# Mutating an antibody Fv against a DUF2188 domain-containing protein

Target, a DUF2188 domain-containing protein from Thermococci: MFMAEFKLRFGDRKWYVRRIIEAESLEEAEEKARRYAELMNKGEVTWELSYVIESKRPLIVGDDELKKLA

Starting Fv, numbered sequentially along each chain: VH: QVQLVQSGAEVKKPGASVKVSCKAFGYTFTKDLIHWVRQAPGQGLEWVGWIVPSSGKTNYAQKFQGRVTMTRDTSISTAYMELSRLRSDDTAVYYCAREDVELMAFDIWGQGTMVTVSS VL: DIQMTQSPSSVSASVGDRVTIACRASESDIFILNWYQQRPGKAPQLLIYAASTLHSGVPSRFSGSGSGTDFTLTINSLQPEDFATYYCQQKNWSPYTFGGGTKLEIK

This is the structural model for those sequences.
């Protein structure tokens, strides 16, 4: 299990989002995260992959709050 | 016991480079981020950048872009920060800090490394 | 860049006092706000994360509150070991900027 952090932008609003990725390696997780950002960039919100790391148990404080704004 | 131990103080001339090390103990080095933060004498804290130890990916504050290089050696659980083309206003204590990715905060700090840049 | 403004820059107080330190962000919607304590000659230590959650081992006399752009650290019943400099930090967007610090001094 891996966690990816993405940097999001909409106009002047900036935040981040974290997603859990099922993968067998860091390389596979990074590839999945890049494709996810590419797919999400087709909307009004800009998505940029920040980093991927092996998951412990991510705290998604910012994600919960940002979902209300998006 | 979780701790970060940094290399000793450095005295440098303007134009030189410095490389500070940060060795991790007591946790899995590749499961959290390492940040670098500096503090000029009598001043506040300034974020320099981060490295992801597992991938080697880095992110630098814009003012250091082109002068800072962060690396790591996972075989010895050690992170490095190199700052080039030093000038007198780079005189500071340089800290490494672990970001616990679950807390999204810097929960473990190294003891700091004083870098003095003087003619 | 998100600027973090702390006030006051210094405060003089006595043991047993209640102290409130303010931190204001230049942009709204700060979701990741941390507080650090730095004793003289020492590295900073994490005090509060996620605006209001006490880090493990931090005494309950410390509390954090706020949202959006305005955040507060409160110390109830000051102890001698609390005389230090306090920094807020946003980790919402790089560069992850710190406030200018608030030096808490014994009266």

The structures and the effects of the mutations are all computed predictions, not measurements.

## Heavy glutamate 102 to tryptophan

The mutant taking heavy glutamate 102 to tryptophan outperforms the starting Fv in predicted binding. At this CDR-H3 position, glutamate rests against target Arg57 without forming a salt bridge. Tryptophan spreads across target Lys56, Arg57, Pro58 and Leu59, and heavy Asp32 also settles against target Lys56. The broad indole ring probably helps by burying more of this loop. This mutant becomes the parent for what follows.

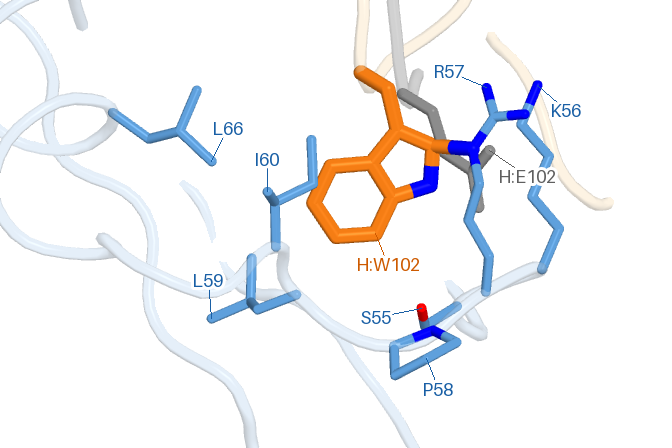
Heavy glutamate 102 to tryptophan, with the old side chain in gray, the new one in orange, and target residues including Lys56, Arg57, Pro58 and Leu59 in blue. Each close-up shows one of several predicted models, with close polar atoms joined by dashes; the discussion ignores those that don't recur across predictions.

## Light serine 94 to aspartate

With light serine 94 changed to aspartate, the predicted grip on the target is tighter than before. The serine, in CDR-L3, uses its backbone to hydrogen-bond to target Tyr16. Aspartate instead forms a salt bridge with target Lys7, and a negative charge plausibly suits a patch that also carries target Arg9 and Lys14. The mutation joins the parent.

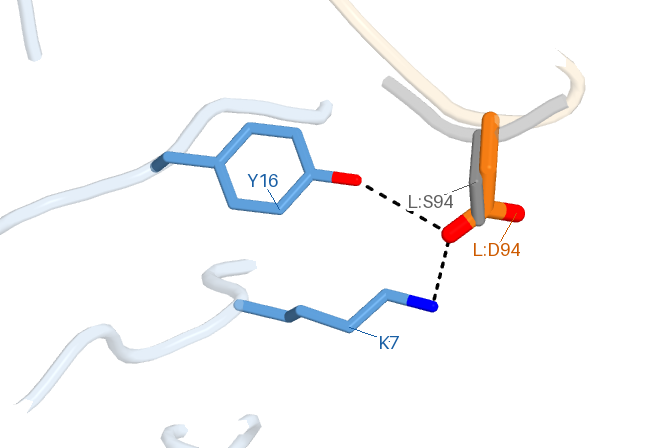
Light serine 94 to aspartate, with target Lys7 and Tyr16.

## Heavy aspartate 100 to alanine

Changing heavy aspartate 100 to alanine impairs predicted binding. This CDR-H3 aspartate forms a salt bridge with target Lys56, whereas alanine, short and uncharged, makes no lasting contact. The missing charge pair is the likely cost, and the parent keeps its aspartate.

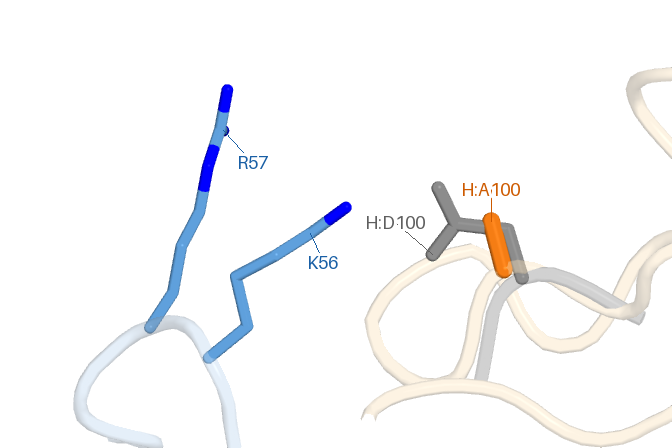
Heavy aspartate 100 to alanine, with target Lys56 and Arg57.

## Light phenylalanine 31 to proline

With light phenylalanine 31 mutated to proline, the Fv is predicted to bind about as before. Neither residue holds a contact with the target from this spot in CDR-L1, which may be why such a different side chain is tolerated. Heavy Trp102 picks up a contact with target Met3 to no evident benefit, and the mutation is not kept.

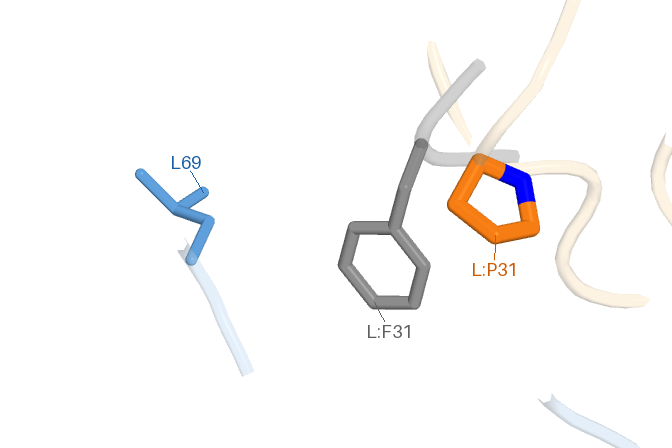
Light phenylalanine 31 to proline, with target Leu69.

## Heavy aspartate 100 to tryptophan

The heavy aspartate 100 to tryptophan mutant underperforms the parent in modelled binding. The new ring lies against target Pro58, heavy Val101 reaches target Met3, and heavy Trp102 reaches target Met3 and Ile20. However, target Lys56 loses its salt bridges to both heavy Asp100 and heavy Asp32, and heavy Lys31 no longer rests on target Glu54. Extra nonpolar contact apparently cannot pay for that disruption, so the parent stands.

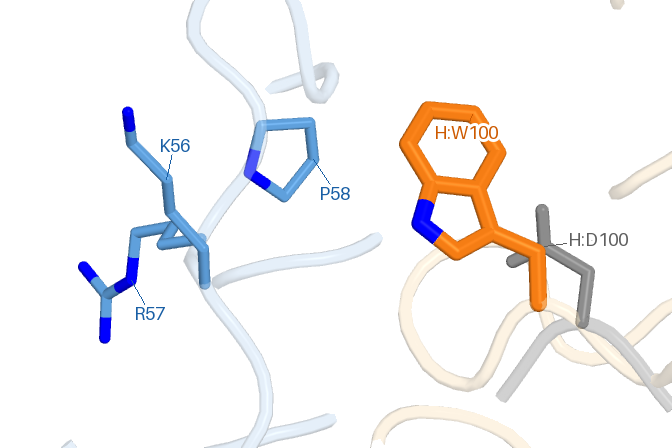
Heavy aspartate 100 to tryptophan, with target Lys56, Arg57 and Pro58.

## Heavy threonine 30 to glutamate and aspartate 32 to glycine

Mutating heavy threonine 30 to glutamate and heavy aspartate 32 to glycine loosens the predicted grip. Both sit in CDR-H1. Position 30 only grazes target Ile53 with either side chain, while the glycine gives up the salt bridge to target Lys56 and merely brushes that same isoleucine.

Heavy Asp100 also loses its bridge to target Lys56, and heavy Val52 comes off target Ile53. New contacts from heavy Val101 to target Met3 and heavy Trp102 to target Ser55 do not compensate. The glycine looks the likelier cause, but neither mutation is tested alone. Both are dropped.

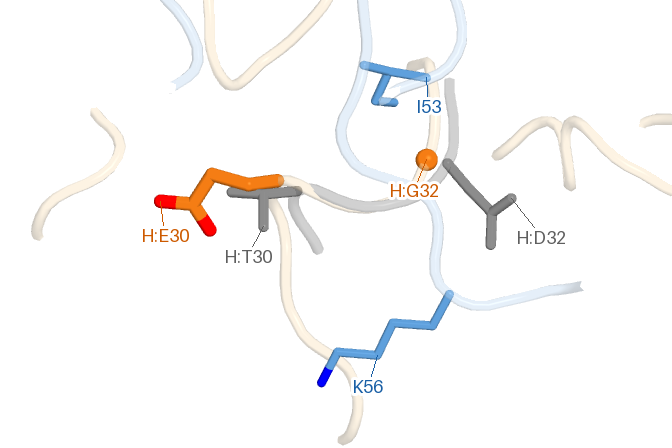
Heavy threonine 30 to glutamate and aspartate 32 to glycine, with target Ile53 and Lys56.

## Light tryptophan 93 to leucine

Light tryptophan 93 is changed to leucine, and computed binding suffers. In the parent, this CDR-L3 tryptophan lies against target Lys7, Arg9, Lys14 and Trp15. Leucine keeps the two lysines and adds target Tyr16, but loses the arginine and tryptophan. A flat, electron-rich ring is a good partner for long cationic side chains, which may explain why a smaller aliphatic group falls short. The parent is unchanged.

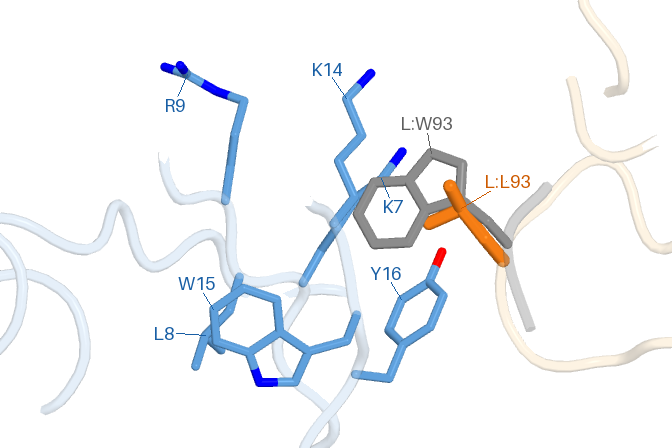
Light tryptophan 93 to leucine, with target Lys7, Leu8, Arg9, Lys14, Trp15 and Tyr16.

## Light phenylalanine 31 to leucine

After mutation of light phenylalanine 31 to leucine, the Fv is expected to bind much as the parent does. Leucine, like phenylalanine and proline, finds no stable partner on the target, suggesting that the ring here contributes little. The parent stays as it is.

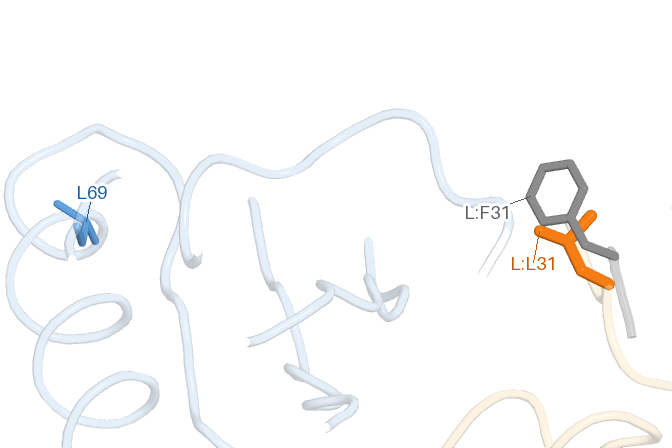
Light phenylalanine 31 to leucine, with target Leu69.

## Heavy tryptophan 50 to serine

The heavy tryptophan 50 to serine mutant falls far below the parent in predicted binding. This CDR-H2 tryptophan presses against target Tyr51, and serine loses the contact altogether. Removing so much bulk probably leaves a gap beside the tyrosine ring, so a residue with just one partner can still matter greatly. The tryptophan is retained.

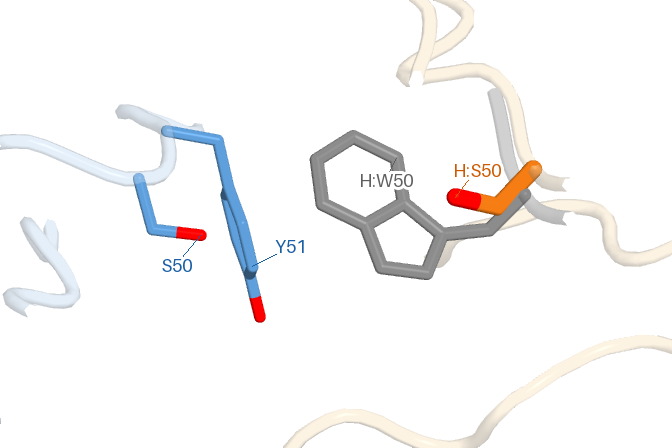
Heavy tryptophan 50 to serine, with target Ser50 and Tyr51.

## Heavy serine 54 to tyrosine and lysine 57 to tyrosine

With heavy serine 54 changed to tyrosine and heavy lysine 57 to tyrosine, the modelled grip is far looser than before. In CDR-H2, the serine only skims target Leu26, Val52 and Ile53, while its replacement makes fuller contact with target Phe2, Leu26 and Glu54. The lysine lies along target Ser50 and hydrogen-bonds to its backbone, but tyrosine there hardly reaches it.

Elsewhere, heavy Lys31 slips off target Glu54, and target Trp15 trades light Trp93 for light Phe31. The lost hydrogen bond, a shift forced by the bulk at heavy position 54, or both could be responsible. Neither mutation is kept.

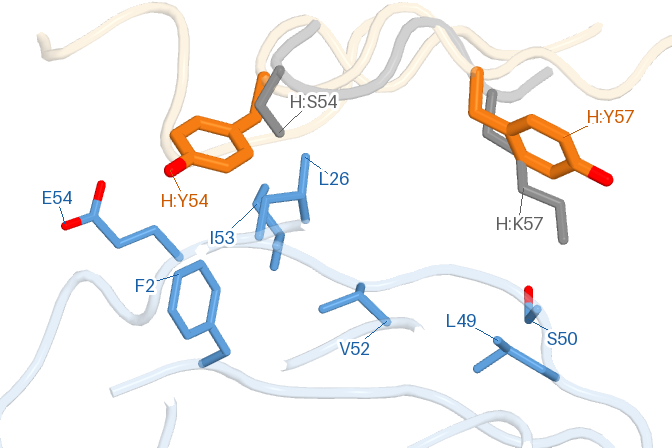
Heavy serine 54 to tyrosine and lysine 57 to tyrosine, with target residues including Phe2, Leu26, Ser50 and Glu54.

## Heavy leucine 33 to valine

Changing heavy leucine 33 to valine weakens predicted binding. Both side chains touch target Tyr51 from CDR-H1, and the mutant even gains CDR-H3 contacts with target Met3 and Ile20, so the contacts do not explain the result. Perhaps the shorter, beta-branched valine fits the ring less snugly. The parent keeps leucine.

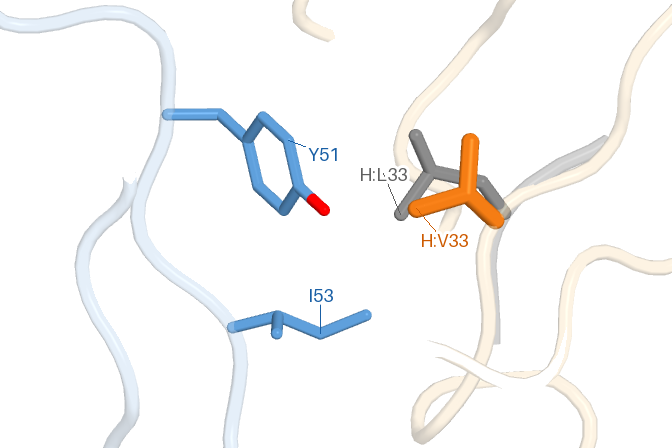
Heavy leucine 33 to valine, with target Tyr51 and Ile53.

## Heavy tryptophan 50 to glutamine

With heavy tryptophan 50 mutated to glutamine, the Fv is predicted to bind far less readily. Glutamine is longer than serine, yet it only grazes target Tyr51, where tryptophan sits firmly. Together the two mutants suggest that this site needs a large nonpolar face, which neither polar side chain supplies. Tryptophan again stays.

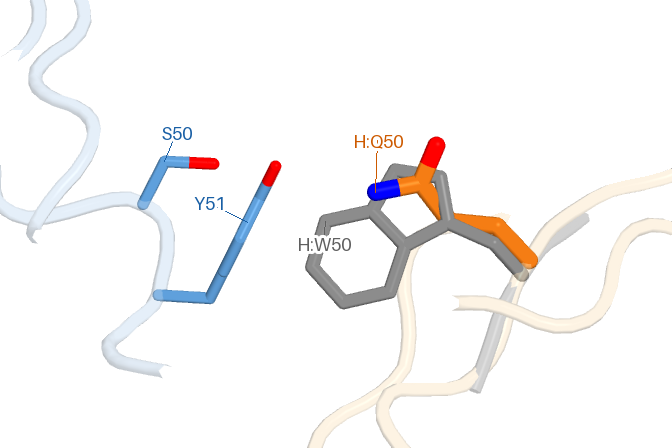
Heavy tryptophan 50 to glutamine, with target Ser50 and Tyr51.

## Heavy tryptophan 102 to alanine

The heavy tryptophan 102 to alanine mutant underperforms the parent in computed binding. In the current parent, the ring leans on target Arg57, while alanine has no persistent contact. The salt bridge from heavy Asp100 to target Lys56 also disappears, and relief of a close like-charge pairing between light Lys91 and target Arg18 does not make up for it.

Since tryptophan beats both glutamate and alanine here, its size likely matters, perhaps also by steadying the neighboring salt bridge. It remains in the parent.

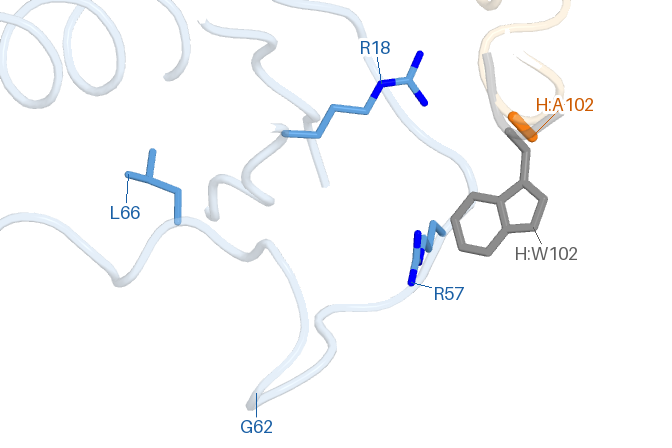
Heavy tryptophan 102 to alanine, with target Arg18, Arg57, Gly62 and Leu66.

## Light phenylalanine 31 to lysine and isoleucine 32 to aspartate

Mutating light phenylalanine 31 to lysine and light isoleucine 32 to aspartate tightens the predicted grip. The isoleucine touches target Tyr16 in the starting Fv but has no consistent contact in the parent. Aspartate both sits against that tyrosine and hydrogen-bonds to it, while position 31 still makes no lasting contact. Target Arg18 loses its salt bridge with heavy Glu99, but also its unfavorable closeness to light Lys91.

A carboxylate is a good acceptor for a tyrosine hydroxyl, so the aspartate is a plausible source of the gain. No mutant separates it from the lysine, though, so the credit belongs to the pair. Both join the parent.

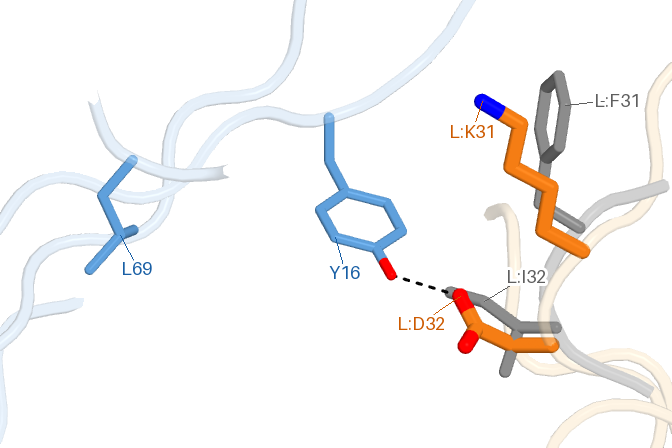
Light phenylalanine 31 to lysine and isoleucine 32 to aspartate, with target Tyr16 and Leu69.

## Heavy aspartate 100 to glutamate

Changing heavy aspartate 100 to glutamate has essentially no net effect on predicted binding. The longer acid preserves the salt bridge to target Lys56. Heavy Glu99 regains its bridge to target Arg18, and heavy Trp102 touches target Met3 and hydrogen-bonds to target Ser55, while heavy Lys31 comes away from target Lys56. Set beside alanine and tryptophan, this suggests that charge matters more here than exact length. The parent keeps aspartate.

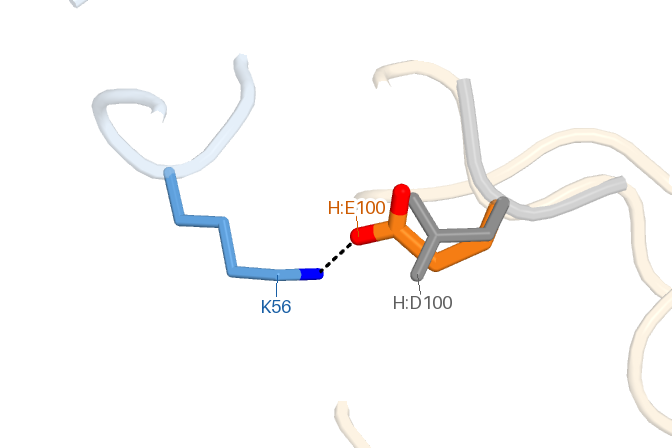
Heavy aspartate 100 to glutamate, with target Lys56.

## The resulting Fv and what the predictions favor

The best design combines heavy glutamate 102 to tryptophan with light phenylalanine 31 to lysine, light isoleucine 32 to aspartate and light serine 94 to aspartate. It is predicted to bind far better than the starting Fv, with a confidently modelled interface.

Final Fv: VH: QVQLVQSGAEVKKPGASVKVSCKAFGYTFTKDLIHWVRQAPGQGLEWVGWIVPSSGKTNYAQKFQGRVTMTRDTSISTAYMELSRLRSDDTAVYYCAREDVWLMAFDIWGQGTMVTVSS VL: DIQMTQSPSSVSASVGDRVTIACRASESDIKDLNWYQQRPGKAPQLLIYAASTLHSGVPSRFSGSGSGTDFTLTINSLQPEDFATYYCQQKNWDPYTFGGGTKLEIK

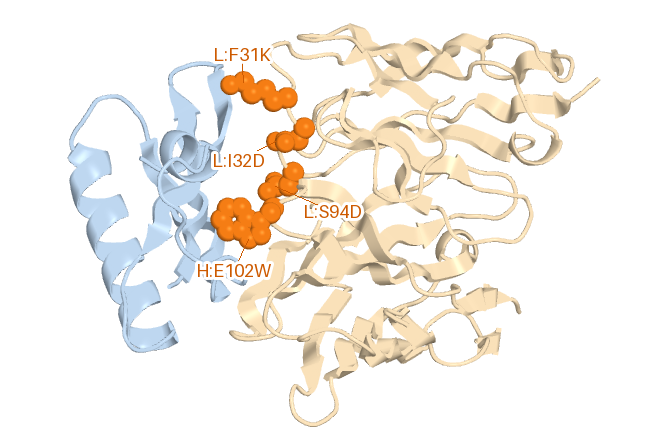
The final complex, with the target in pale blue, the Fv in pale orange and the mutated side chains as orange spheres.

The predictions favor large aromatic side chains at three places: heavy Trp50 against target Tyr51, heavy Trp102 on the target loop at Lys56 and Arg57, and light Trp93 among target Lys7, Arg9, Lys14 and Trp15. Of these, heavy Trp50 is the costliest to replace. Nearby, heavy position 33 does better with leucine than valine.

They also favor acids facing the target's lysines: aspartate or glutamate at heavy position 100, and probably heavy Asp32, for target Lys56, and light Asp94 for target Lys7. Light Asp32 at target Tyr16 is favored in combination with light Lys31, a position that otherwise appears tolerant.

The predictions argue against shrinking the three tryptophans, trading the salt bridges at target Lys56 for nonpolar bulk, or putting tyrosines at heavy positions 54 and 57 together. On this target, added contacts appear to help only when the aromatic contacts and the charge pairs with its lysines stay in place.